# Substitutions in a minibinder against YoeB

The target was the bacterial putative mRNA interferase YoeB.

Target sequence: MIFDINVIEDLTQWSKSEPRLVKKVFELITDIQKHPFDGIGKPEGLKHQYKGCWSRRITDEHRLIYKVLSDGDIFVLSVYGHYDQ

Starting binder sequence: MPFTPSAVRRAIRLIRNIAELDGDGVSEDEVDEEIAELRRSVARARTLREGQAAIFRALFRVYRRVEAEARRRQ

Modelled complex:
């Protein structure tokens, strides 16, 4: 599994301020590793500049954005915020 | 350069914070061994991808131990 460096910074901050979000992120990652395109957090394939990426809901405010690489590994691009497609 | 020293420091801080999510769920010795393995794996990494994989592997192992201990308390 691979991640953007800002993901580590966001998780480190949340581990102090909102530890429930860290637990949710790892719960989602566990589910993604089992079935990358369905499961918990309302999996959704993204469009436009994020075509090929997927999202899972962390909260109303935050999404886990990820991509399944050609070797089957998971790249986590973001955990902070969300965007309109 | 596959990793900056600050990226590794941030990851180690997160590992320690995850280990404390449910109090005494994971021992200091277990955390220290995961950090030592992380440092060895990062030192051997030849690409950014290998270094990131090492970091995430350490984070996920600690999380699984915390989750397993929390499950025992149910």
């Amino acid at each position: 599994m691979i991640f953007d460096i800002n993901v580590i910074e966001d998780l480190t901050q949340w581990s102090k301020s909102e530890p429930r979000l860290v637990k949710k992120v790892f719960e989602l990652i566990t589910d993604i590793q089992k079935h990358p395109f369905d499961g918990i957090g309302k999996p959704e394939g993204l469009k436009h500049q994020y075509k090929g990426c997927w999202s899972r809901r962390i909260t109303d405010e935050h999404r886990l954005i990820y991509k399944v690489l050609s070797d089957g590994d998971i790249f986590v691009l973001s955990v902070y915020g969300h965007y309109d497609q | 350069m596959p990793f900056t020293p600050s990226a590794v420091r941030r990851a180690i801080r997160l590992i320690r914070n995850i280990a404390e999510l449910d109090g005494d769920g994971v021992s200091e010795d277990e955390v220290d061994e995961e950090i030592a393995e992380l440092r060895r794996s990062v030192a051997r990494a030849r690409t950014l991808r290998e270094g990131q994989a090492a970091i995430f592997r350490a984070l996920f192992r600690v999380y699984r131990r915390v989750e397993a201990e929390a499950r025992r308390r149910q």

All structures were modeled, and the effects on binding were estimated from them without any experimental test.

## p.Leu21Glu + p.Leu59Tyr

The variant p.Leu21Glu + p.Leu59Tyr was predicted to diminish binding sharply, leaving the starting design as the incumbent. Binder Leu21 had rested against target Pro19 and Lys23, and binder Leu59 against target Phe26. The variant could not be placed reliably on the target, so its contacts were unknown. A charge at one hydrophobic contact or a larger, polar ring at the other may have spoiled the fit.

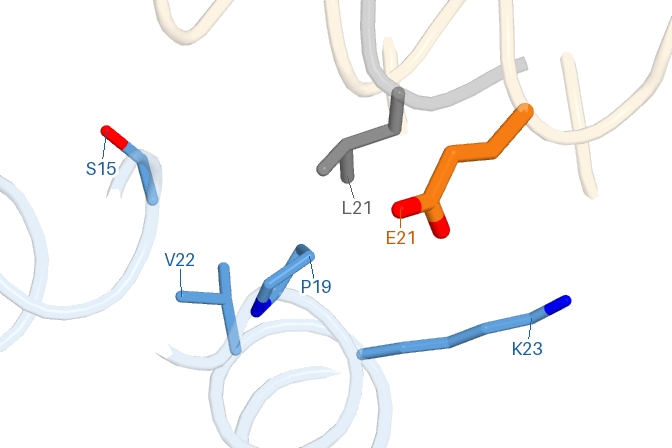
The p.Leu21Glu site, with the old side chain in gray, the new one in orange, and target Ser15, Pro19, Val22 and Lys23 in blue. Each close-up shows one of several predicted models, with close polar atoms joined by dashes; the text counts only contacts that most of the models share.

## p.Arg13Lys + p.Asp22Met + p.Arg49Glu

Together, p.Arg13Lys + p.Asp22Met + p.Arg49Glu diminished predicted binding. Binder Lys13 preserved the contact with target Thr12, but Met22, in a binder loop, gave up the salt bridge to target Lys23. Binder Glu49 still touched target Ile2 while losing the arginine's bridges to target Asp71 and Asp73. The missing charge pairs were a plausible cause, although binder Leu21 and Ile55 also lost packing.

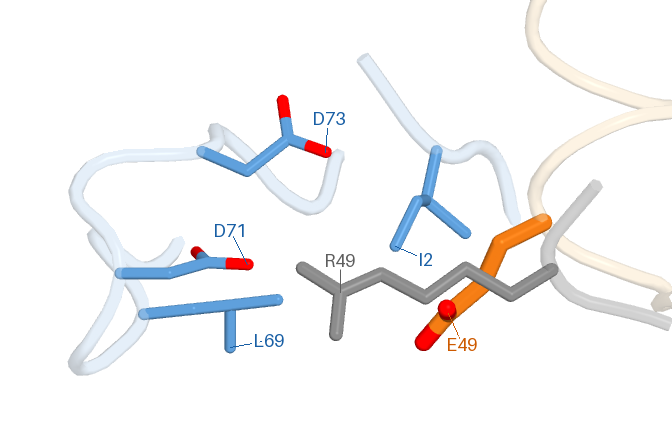
The p.Arg49Glu substitution beside target Ile2, Leu69, Asp71 and Asp73.

## p.Ala7Ser + p.Arg49Met + p.Tyr63Val

Predicted binding was greatly diminished by p.Ala7Ser + p.Arg49Met + p.Tyr63Val, and no dependable complex emerged. Binder Ala7 had only grazed target Ile5. Methionine could not reproduce the salt bridges of binder Arg49, and valine probably lacked the reach of binder Tyr63 toward target Phe26, but these effects could not be separated.

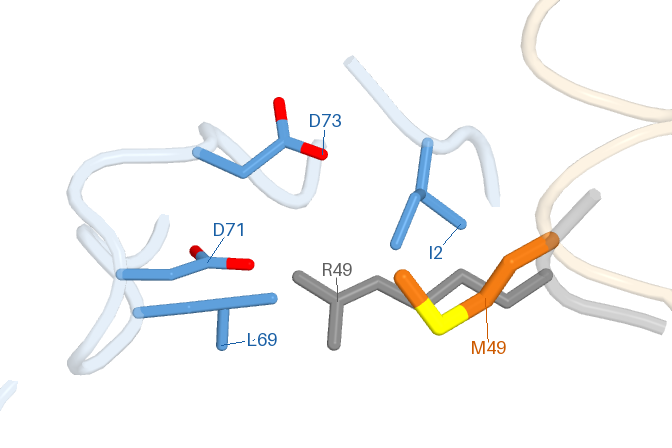
The p.Arg49Met substitution with target Ile2, Leu69, Asp71 and Asp73.

## p.Ile18Arg + p.Phe56Leu + p.Leu59Val

The combination p.Ile18Arg + p.Phe56Leu + p.Leu59Val was predicted to diminish binding severely. In the incumbent, binder Ile18 and Leu59 converged on target Phe26 from the first and third helices, while binder Phe56 covered target Met1, Phe3 and Ile29. The variant's position was uncertain, perhaps because it brought a charge and smaller side chains to this hydrophobic surface.

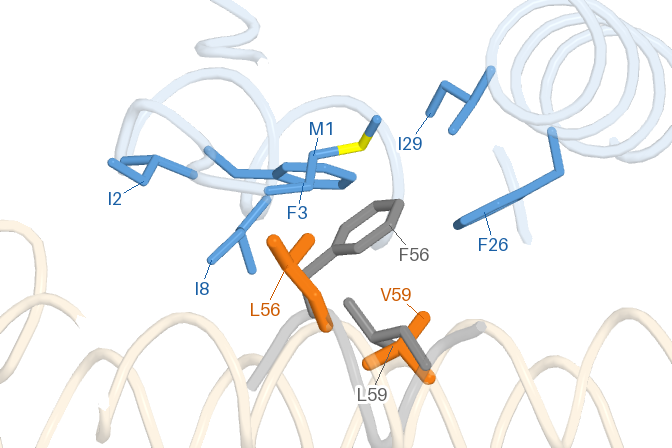
The p.Phe56Leu + p.Leu59Val sites among target Met1, Ile2, Phe3, Ile8, Phe26 and Ile29.

## p.Arg10Pro + p.Asn17Val + p.Ile18Asn

With p.Arg10Pro + p.Asn17Val + p.Ile18Asn, modeled binding diminished steeply. Along the binder's first helix, Arg10 had paired with target Glu9, Asn17 had hydrogen-bonded to target Ser15, and Ile18 had leaned on target Phe26. Proline tends to disrupt helices, valine has no side-chain hydrogen bonding, and asparagine is a poor hydrophobic partner. Any of these might explain why no credible binding mode was found.

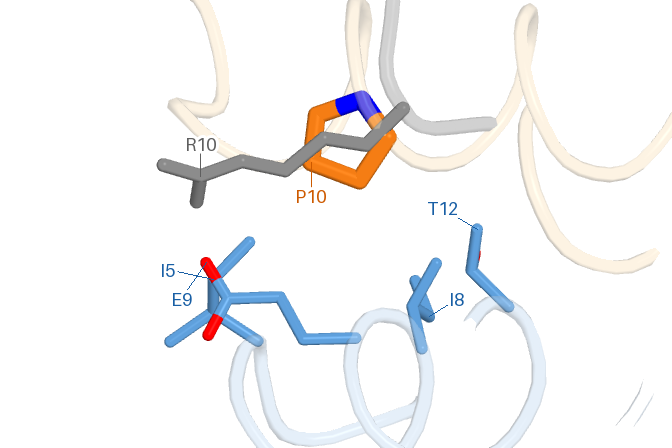
The p.Arg10Pro substitution near target Ile5, Ile8, Glu9 and Thr12.

## p.Asp22Met + p.Arg49Thr

The pair p.Asp22Met + p.Arg49Thr was predicted to diminish binding. Binder Met22 lay against target Lys23 and binder Thr49 against target Ile2, but the salt bridges at both positions were gone, and binder Leu21 lost touch with target Lys23. Since threonine is neutral, a loss apparently did not require the charge reversal seen with p.Arg49Glu.

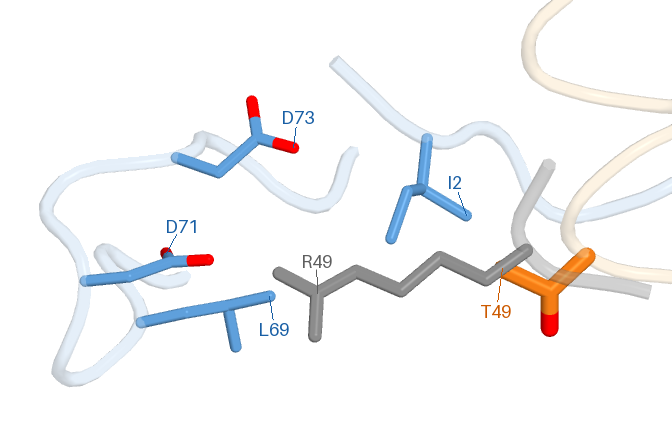
The p.Arg49Thr substitution alongside target Ile2, Leu69, Asp71 and Asp73.

## p.Leu14His + p.Phe56Ile

Introducing p.Leu14His + p.Phe56Ile greatly diminished predicted binding. Binder Leu14 had nestled against target Leu11 and Thr12, where a polar imidazole may have fitted poorly. Isoleucine also replaced the flat ring at binder position 56 with a branched shape. Without a trustworthy model of the complex, neither substitution could be singled out.

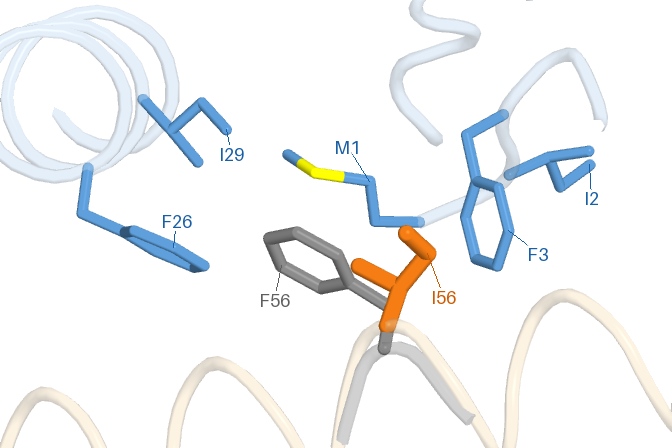
The p.Phe56Ile site, with the variant overlaid on the incumbent's pose, near target Met1, Ile2, Phe3, Phe26 and Ile29.

## p.Leu21Val + p.Phe56Leu

The variant p.Leu21Val + p.Phe56Leu was expected to diminish binding strongly. Both side chains stayed hydrophobic, yet the binder found no convincing orientation. Valine may have been too short to span target Pro19 and Lys23 as binder Leu21 had, or leucine may have sat awkwardly against target Met1, Phe3 and Ile29.

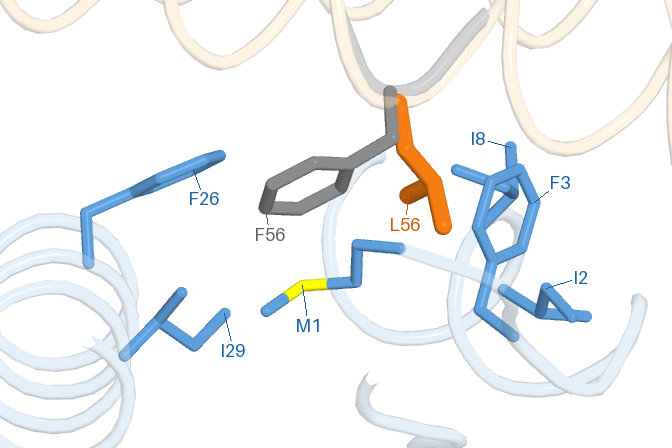
The p.Phe56Leu site, superimposed on the incumbent's pose, with target Met1, Ile2, Phe3, Ile8, Phe26 and Ile29.

## p.Leu14Gln + p.Leu21Met + p.Phe56Trp

Computed binding diminished sharply with p.Leu14Gln + p.Leu21Met + p.Phe56Trp, and the starting design remained the incumbent. Glutamine put an amide where binder Leu14 had met target Leu11, methionine added flexibility near target Pro19, and tryptophan needed more room near target Phe3. These were only possible causes, because the modeled arrangement was too uncertain to read.

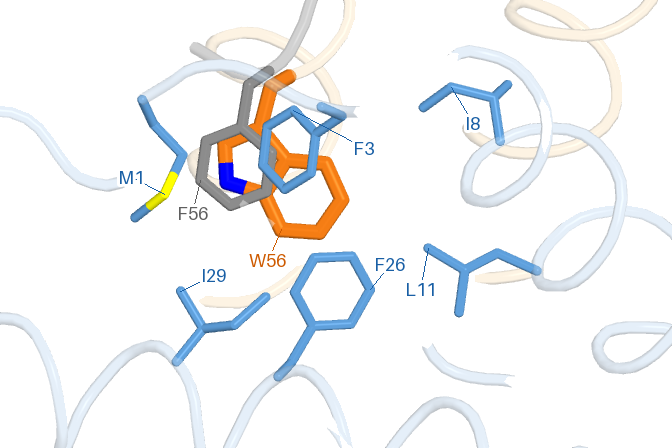
The p.Phe56Trp substitution among target Met1, Phe3, Ile8, Leu11, Phe26 and Ile29.

## p.Arg13Glu + p.Phe56Gly + p.Tyr63Trp

The combination p.Arg13Glu + p.Phe56Gly + p.Tyr63Trp was predicted to boost binding greatly and became the incumbent. Binder Glu13 kept the contact with target Thr12 and formed a salt bridge to target Lys16, where arginine had offered a like charge. Binder Tyr63 had touched only target Phe26, whereas the broader indole of Trp63 spread across target Lys23, Phe26 and Glu27 and hydrogen-bonded to target Thr30.

Binder Gly56 scarcely reached target Met1 and Phe3. Target Phe3 also lost its contacts with binder Gln52 and Ile55 but acquired binder Leu59 as a partner, and binder Arg10 gained packing and a backbone hydrogen bond with target Thr12. No substitution could be credited alone, though a ring at binder position 56 was evidently dispensable in this setting.

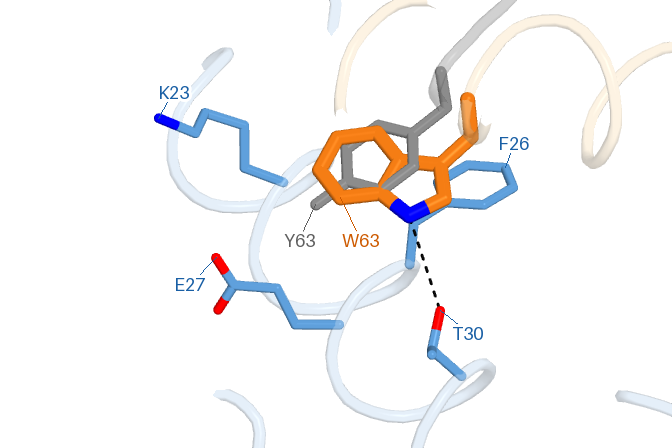
The p.Tyr63Trp substitution with target Lys23, Phe26, Glu27 and Thr30.

## p.Ala7Gly + p.Leu14Ile + p.Ile55Ser

Against the new incumbent, p.Ala7Gly + p.Leu14Ile + p.Ile55Ser severely diminished predicted binding. Binder Gly7 lost the alanine's contact with target Ile5, and binder Ser55 lost a glancing touch on target Ile8. Binder Ile14 met target Leu11 and Thr12, but the backbone hydrogen bond from binder Arg10 disappeared. All three replacements favor helices less than the originals, which may have compounded the losses.

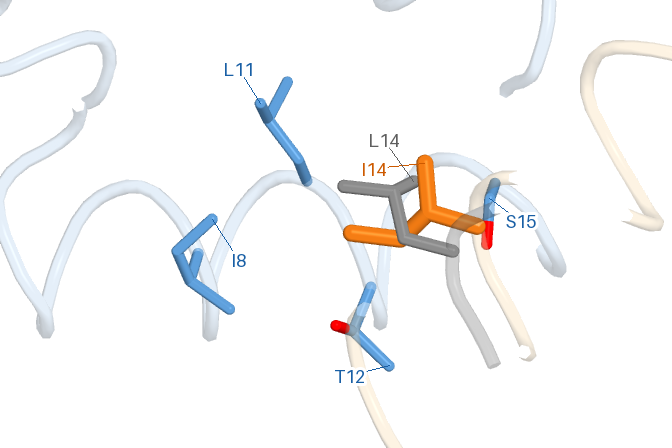
The p.Leu14Ile substitution beside target Ile8, Leu11, Thr12 and Ser15.

## p.Leu14Thr + p.Asn17Asp

The pair p.Leu14Thr + p.Asn17Asp was predicted to diminish binding by a wide margin. Binder Thr14 hydrogen-bonded to target Thr12, and binder Asp17 kept the bond to target Ser15 while adding a salt bridge to target Lys16. However, the leucine's packing against target Leu11 vanished, and target Thr12 lost its backbone bond from binder Arg10 and its packing with binder Glu13. The new polar contacts seemed a poor exchange for that close fit.

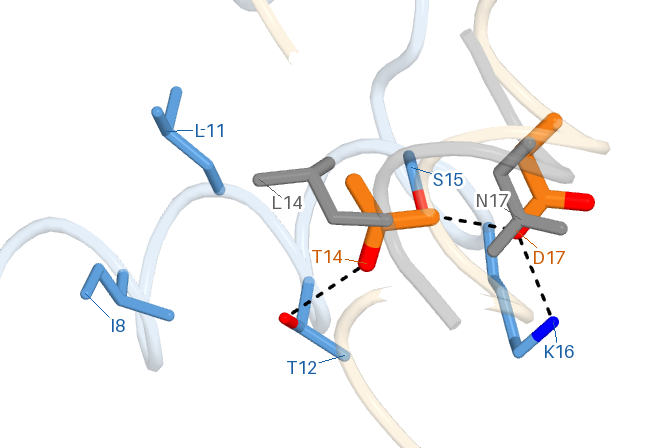
The p.Leu14Thr + p.Asn17Asp sites with target Ile8, Leu11, Thr12, Ser15 and Lys16.

## p.Phe3Ile + p.Phe60Leu

Predicted binding was boosted by p.Phe3Ile + p.Phe60Leu, and both substitutions were carried forward. Binder Phe60 had lain against target Ile29, Thr30 and Gln33, while Leu60 instead met target Met1 and Phe26, a more uniformly hydrophobic patch that may have suited it. Binder position 3, in a loop, made no persistent target contact before or after, although a contribution from it could not be excluded.

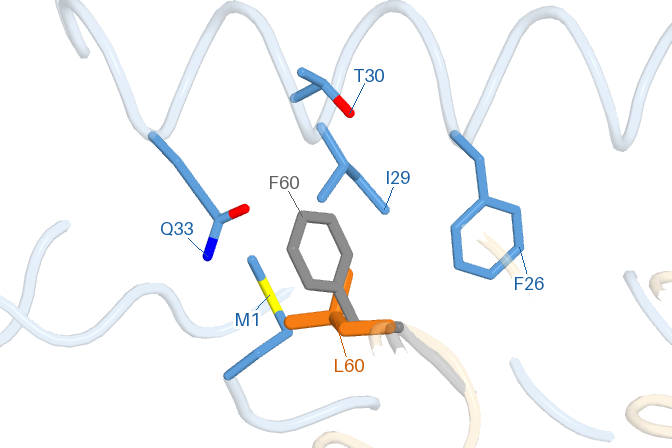
The p.Phe60Leu substitution among target Met1, Phe26, Ile29, Thr30 and Gln33.

## p.Ala11Ile + p.Leu59Ile

Adding p.Ala11Ile + p.Leu59Ile diminished modeled binding. Binder Ile11 only brushed target Ile8, as alanine had, and binder Ile59 retained target Phe3 and Phe26 as partners. Elsewhere, binder Trp63 lost contact with target Glu27, while binder Leu21 gained a backbone hydrogen bond to target Lys23. These small shifts did not clearly explain the result.

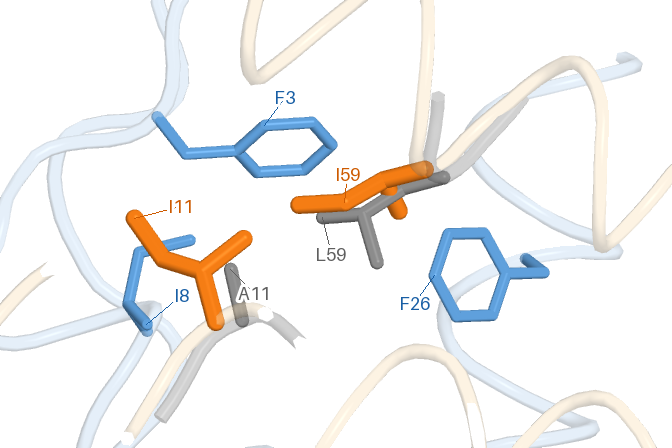
The p.Ala11Ile + p.Leu59Ile sites near target Phe3, Ile8 and Phe26.

## p.Arg10Asn + p.Glu34Ile

The variant p.Arg10Asn + p.Glu34Ile was predicted to boost binding and took over as the incumbent. Binder Asn10 gave up the packing and salt bridge with target Glu9 but stayed against target Thr12, with the backbone hydrogen bond intact. Position 34, in the binder's second helix, had no lasting target contact with either side chain. Binder Gln52 regained its hydrogen bond to the backbone of target Phe3, so the benefit may have come indirectly, through a small change in seating.

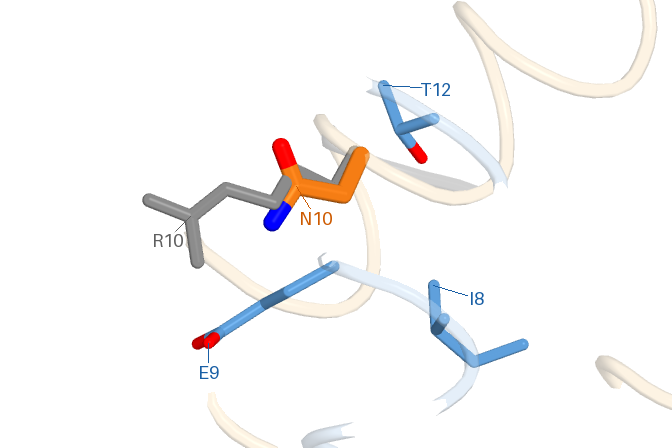
The p.Arg10Asn substitution beside target Ile8, Glu9 and Thr12.

## p.Asn10Tyr + p.Ile18Phe

With p.Asn10Tyr + p.Ile18Phe, binding was predicted to diminish. Binder Tyr10 added packing against target Glu9, and binder Phe18 touched target Val22 and Phe26 just as isoleucine had. Farther away, binder Ile3 parted from target Ile5, and binder Arg49 exchanged its packing against target Ile2 for a salt bridge to target Asp71. The extra bulk may have nudged the binder out of position.

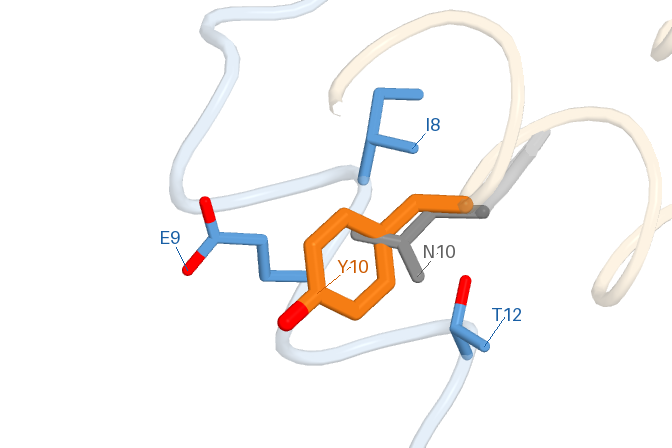
The p.Asn10Tyr substitution with target Ile8, Glu9 and Thr12.

## p.Asn10Tyr + p.Arg49Tyr

The combination p.Asn10Tyr + p.Arg49Tyr left predicted binding essentially unchanged, and the incumbent stayed. Binder Tyr10 again reached target Glu9 and Thr12, and binder Tyr49 lay against target Ile2 like the incumbent's arginine, which had no salt bridge to lose. This pointed toward p.Ile18Phe as the liability in the preceding variant, without isolating it.

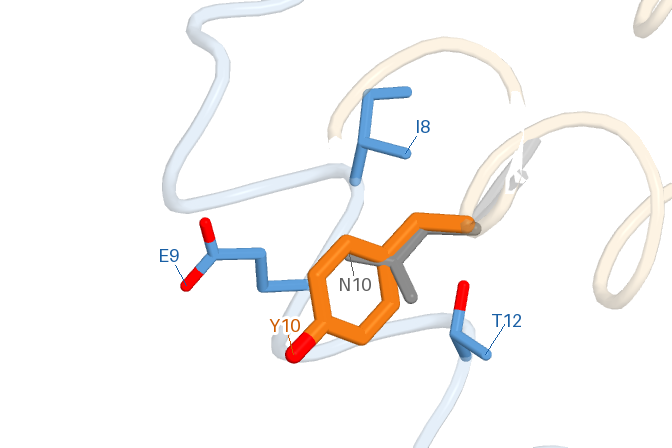
Target Ile8, Glu9 and Thr12 around the p.Asn10Tyr site.

## p.Leu14Met + p.Gln52Trp

Modeled binding was greatly diminished by p.Leu14Met + p.Gln52Trp. Binder Met14 preserved the contacts with target Leu11 and Thr12. Binder Trp52 touched target Ile2 and Ile5 but lost the glutamine's hydrogen bond to the backbone of target Phe3. Binder Ile3 and Ala7 both lost hold of target Ile5, suggesting that the indole had crowded them out.

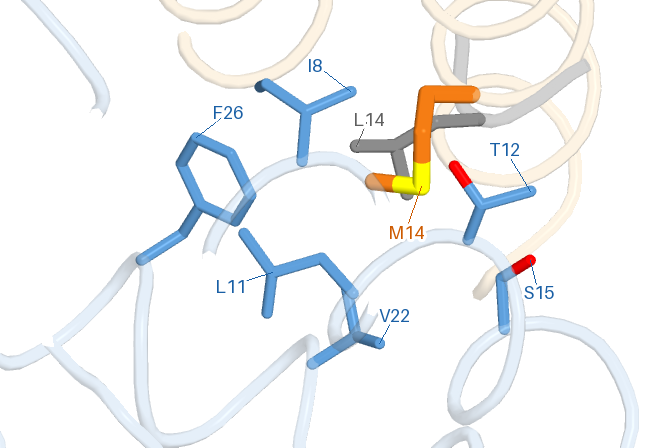
The p.Leu14Met substitution among target Ile8, Leu11, Thr12, Ser15, Val22 and Phe26.

## p.Leu21Ile + p.Ile55Leu

The exchange p.Leu21Ile + p.Ile55Leu made no appreciable difference to predicted binding and was not retained. Binder Ile21 kept the contacts with target Pro19 and Lys23 and added target Val22, while binder Leu55 only skimmed target Ile8, where isoleucine had made fuller contact. A small gain and a small loss may have canceled.

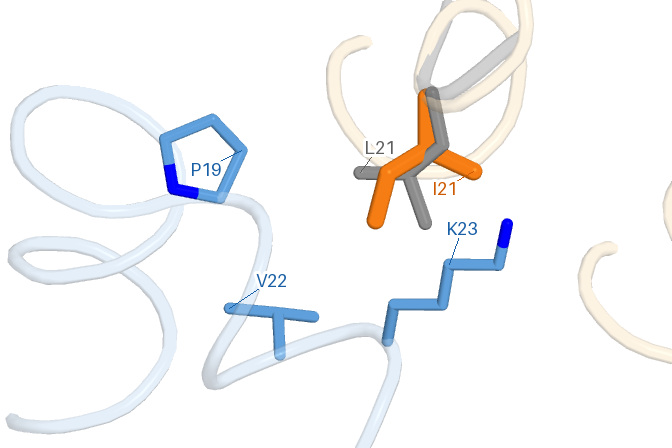
The p.Leu21Ile substitution beside target Pro19, Val22 and Lys23.

## The final design and what YoeB wants from a binder

The best design carried p.Phe3Ile + p.Arg10Asn + p.Arg13Glu + p.Glu34Ile + p.Phe56Gly + p.Phe60Leu + p.Tyr63Trp. Together these were predicted to boost binding greatly over the start, and the interface was modeled with confidence.

Final binder sequence: MPITPSAVRNAIELIRNIAELDGDGVSEDEVDEIIAELRRSVARARTLREGQAAIGRALLRVWRRVEAEARRRQ

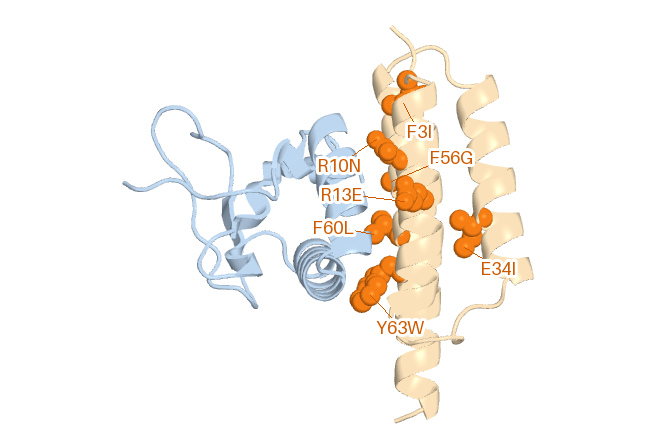
The whole final complex, with the target in pale blue, the binder in pale orange, and side chains that differ from the start as orange spheres.

The predictions favored a hydrophobic face built from the binder's first and third helices. Binder Ile18, Leu59 and Leu60 gathered medium-sized aliphatic groups around target Phe26, and binder Trp63 added a broad ring that also hydrogen-bonded to target Thr30. Binder Leu14 covered target Leu11 and Thr12, and every variant replacing it fared much worse, though always with other substitutions present. Binder Ile3 and Ala7 against target Ile5, Ile55 against target Ile8, and Leu21 against target Pro19 extended this face.

Around it, the models favored well-placed polar partners: acidic binder Glu13 and Asp22 for target Lys16 and Lys23, and the amides of binder Asn17 and Gln52 for target Ser15 and the backbone of target Phe3. Binder positions 10 and 49 were more permissive, accepting tyrosines together. Glycine served at binder position 56, at least alongside Glu13 and Trp63.

The predictions disfavored combinations that put polar residues at binder positions 14, 18 or 21, large rings at 18 or 52, or methionine in place of Asp22. Added contacts alone were a poor guide, since variants that gained a salt bridge or more packing still lost predicted binding when neighboring contacts gave way.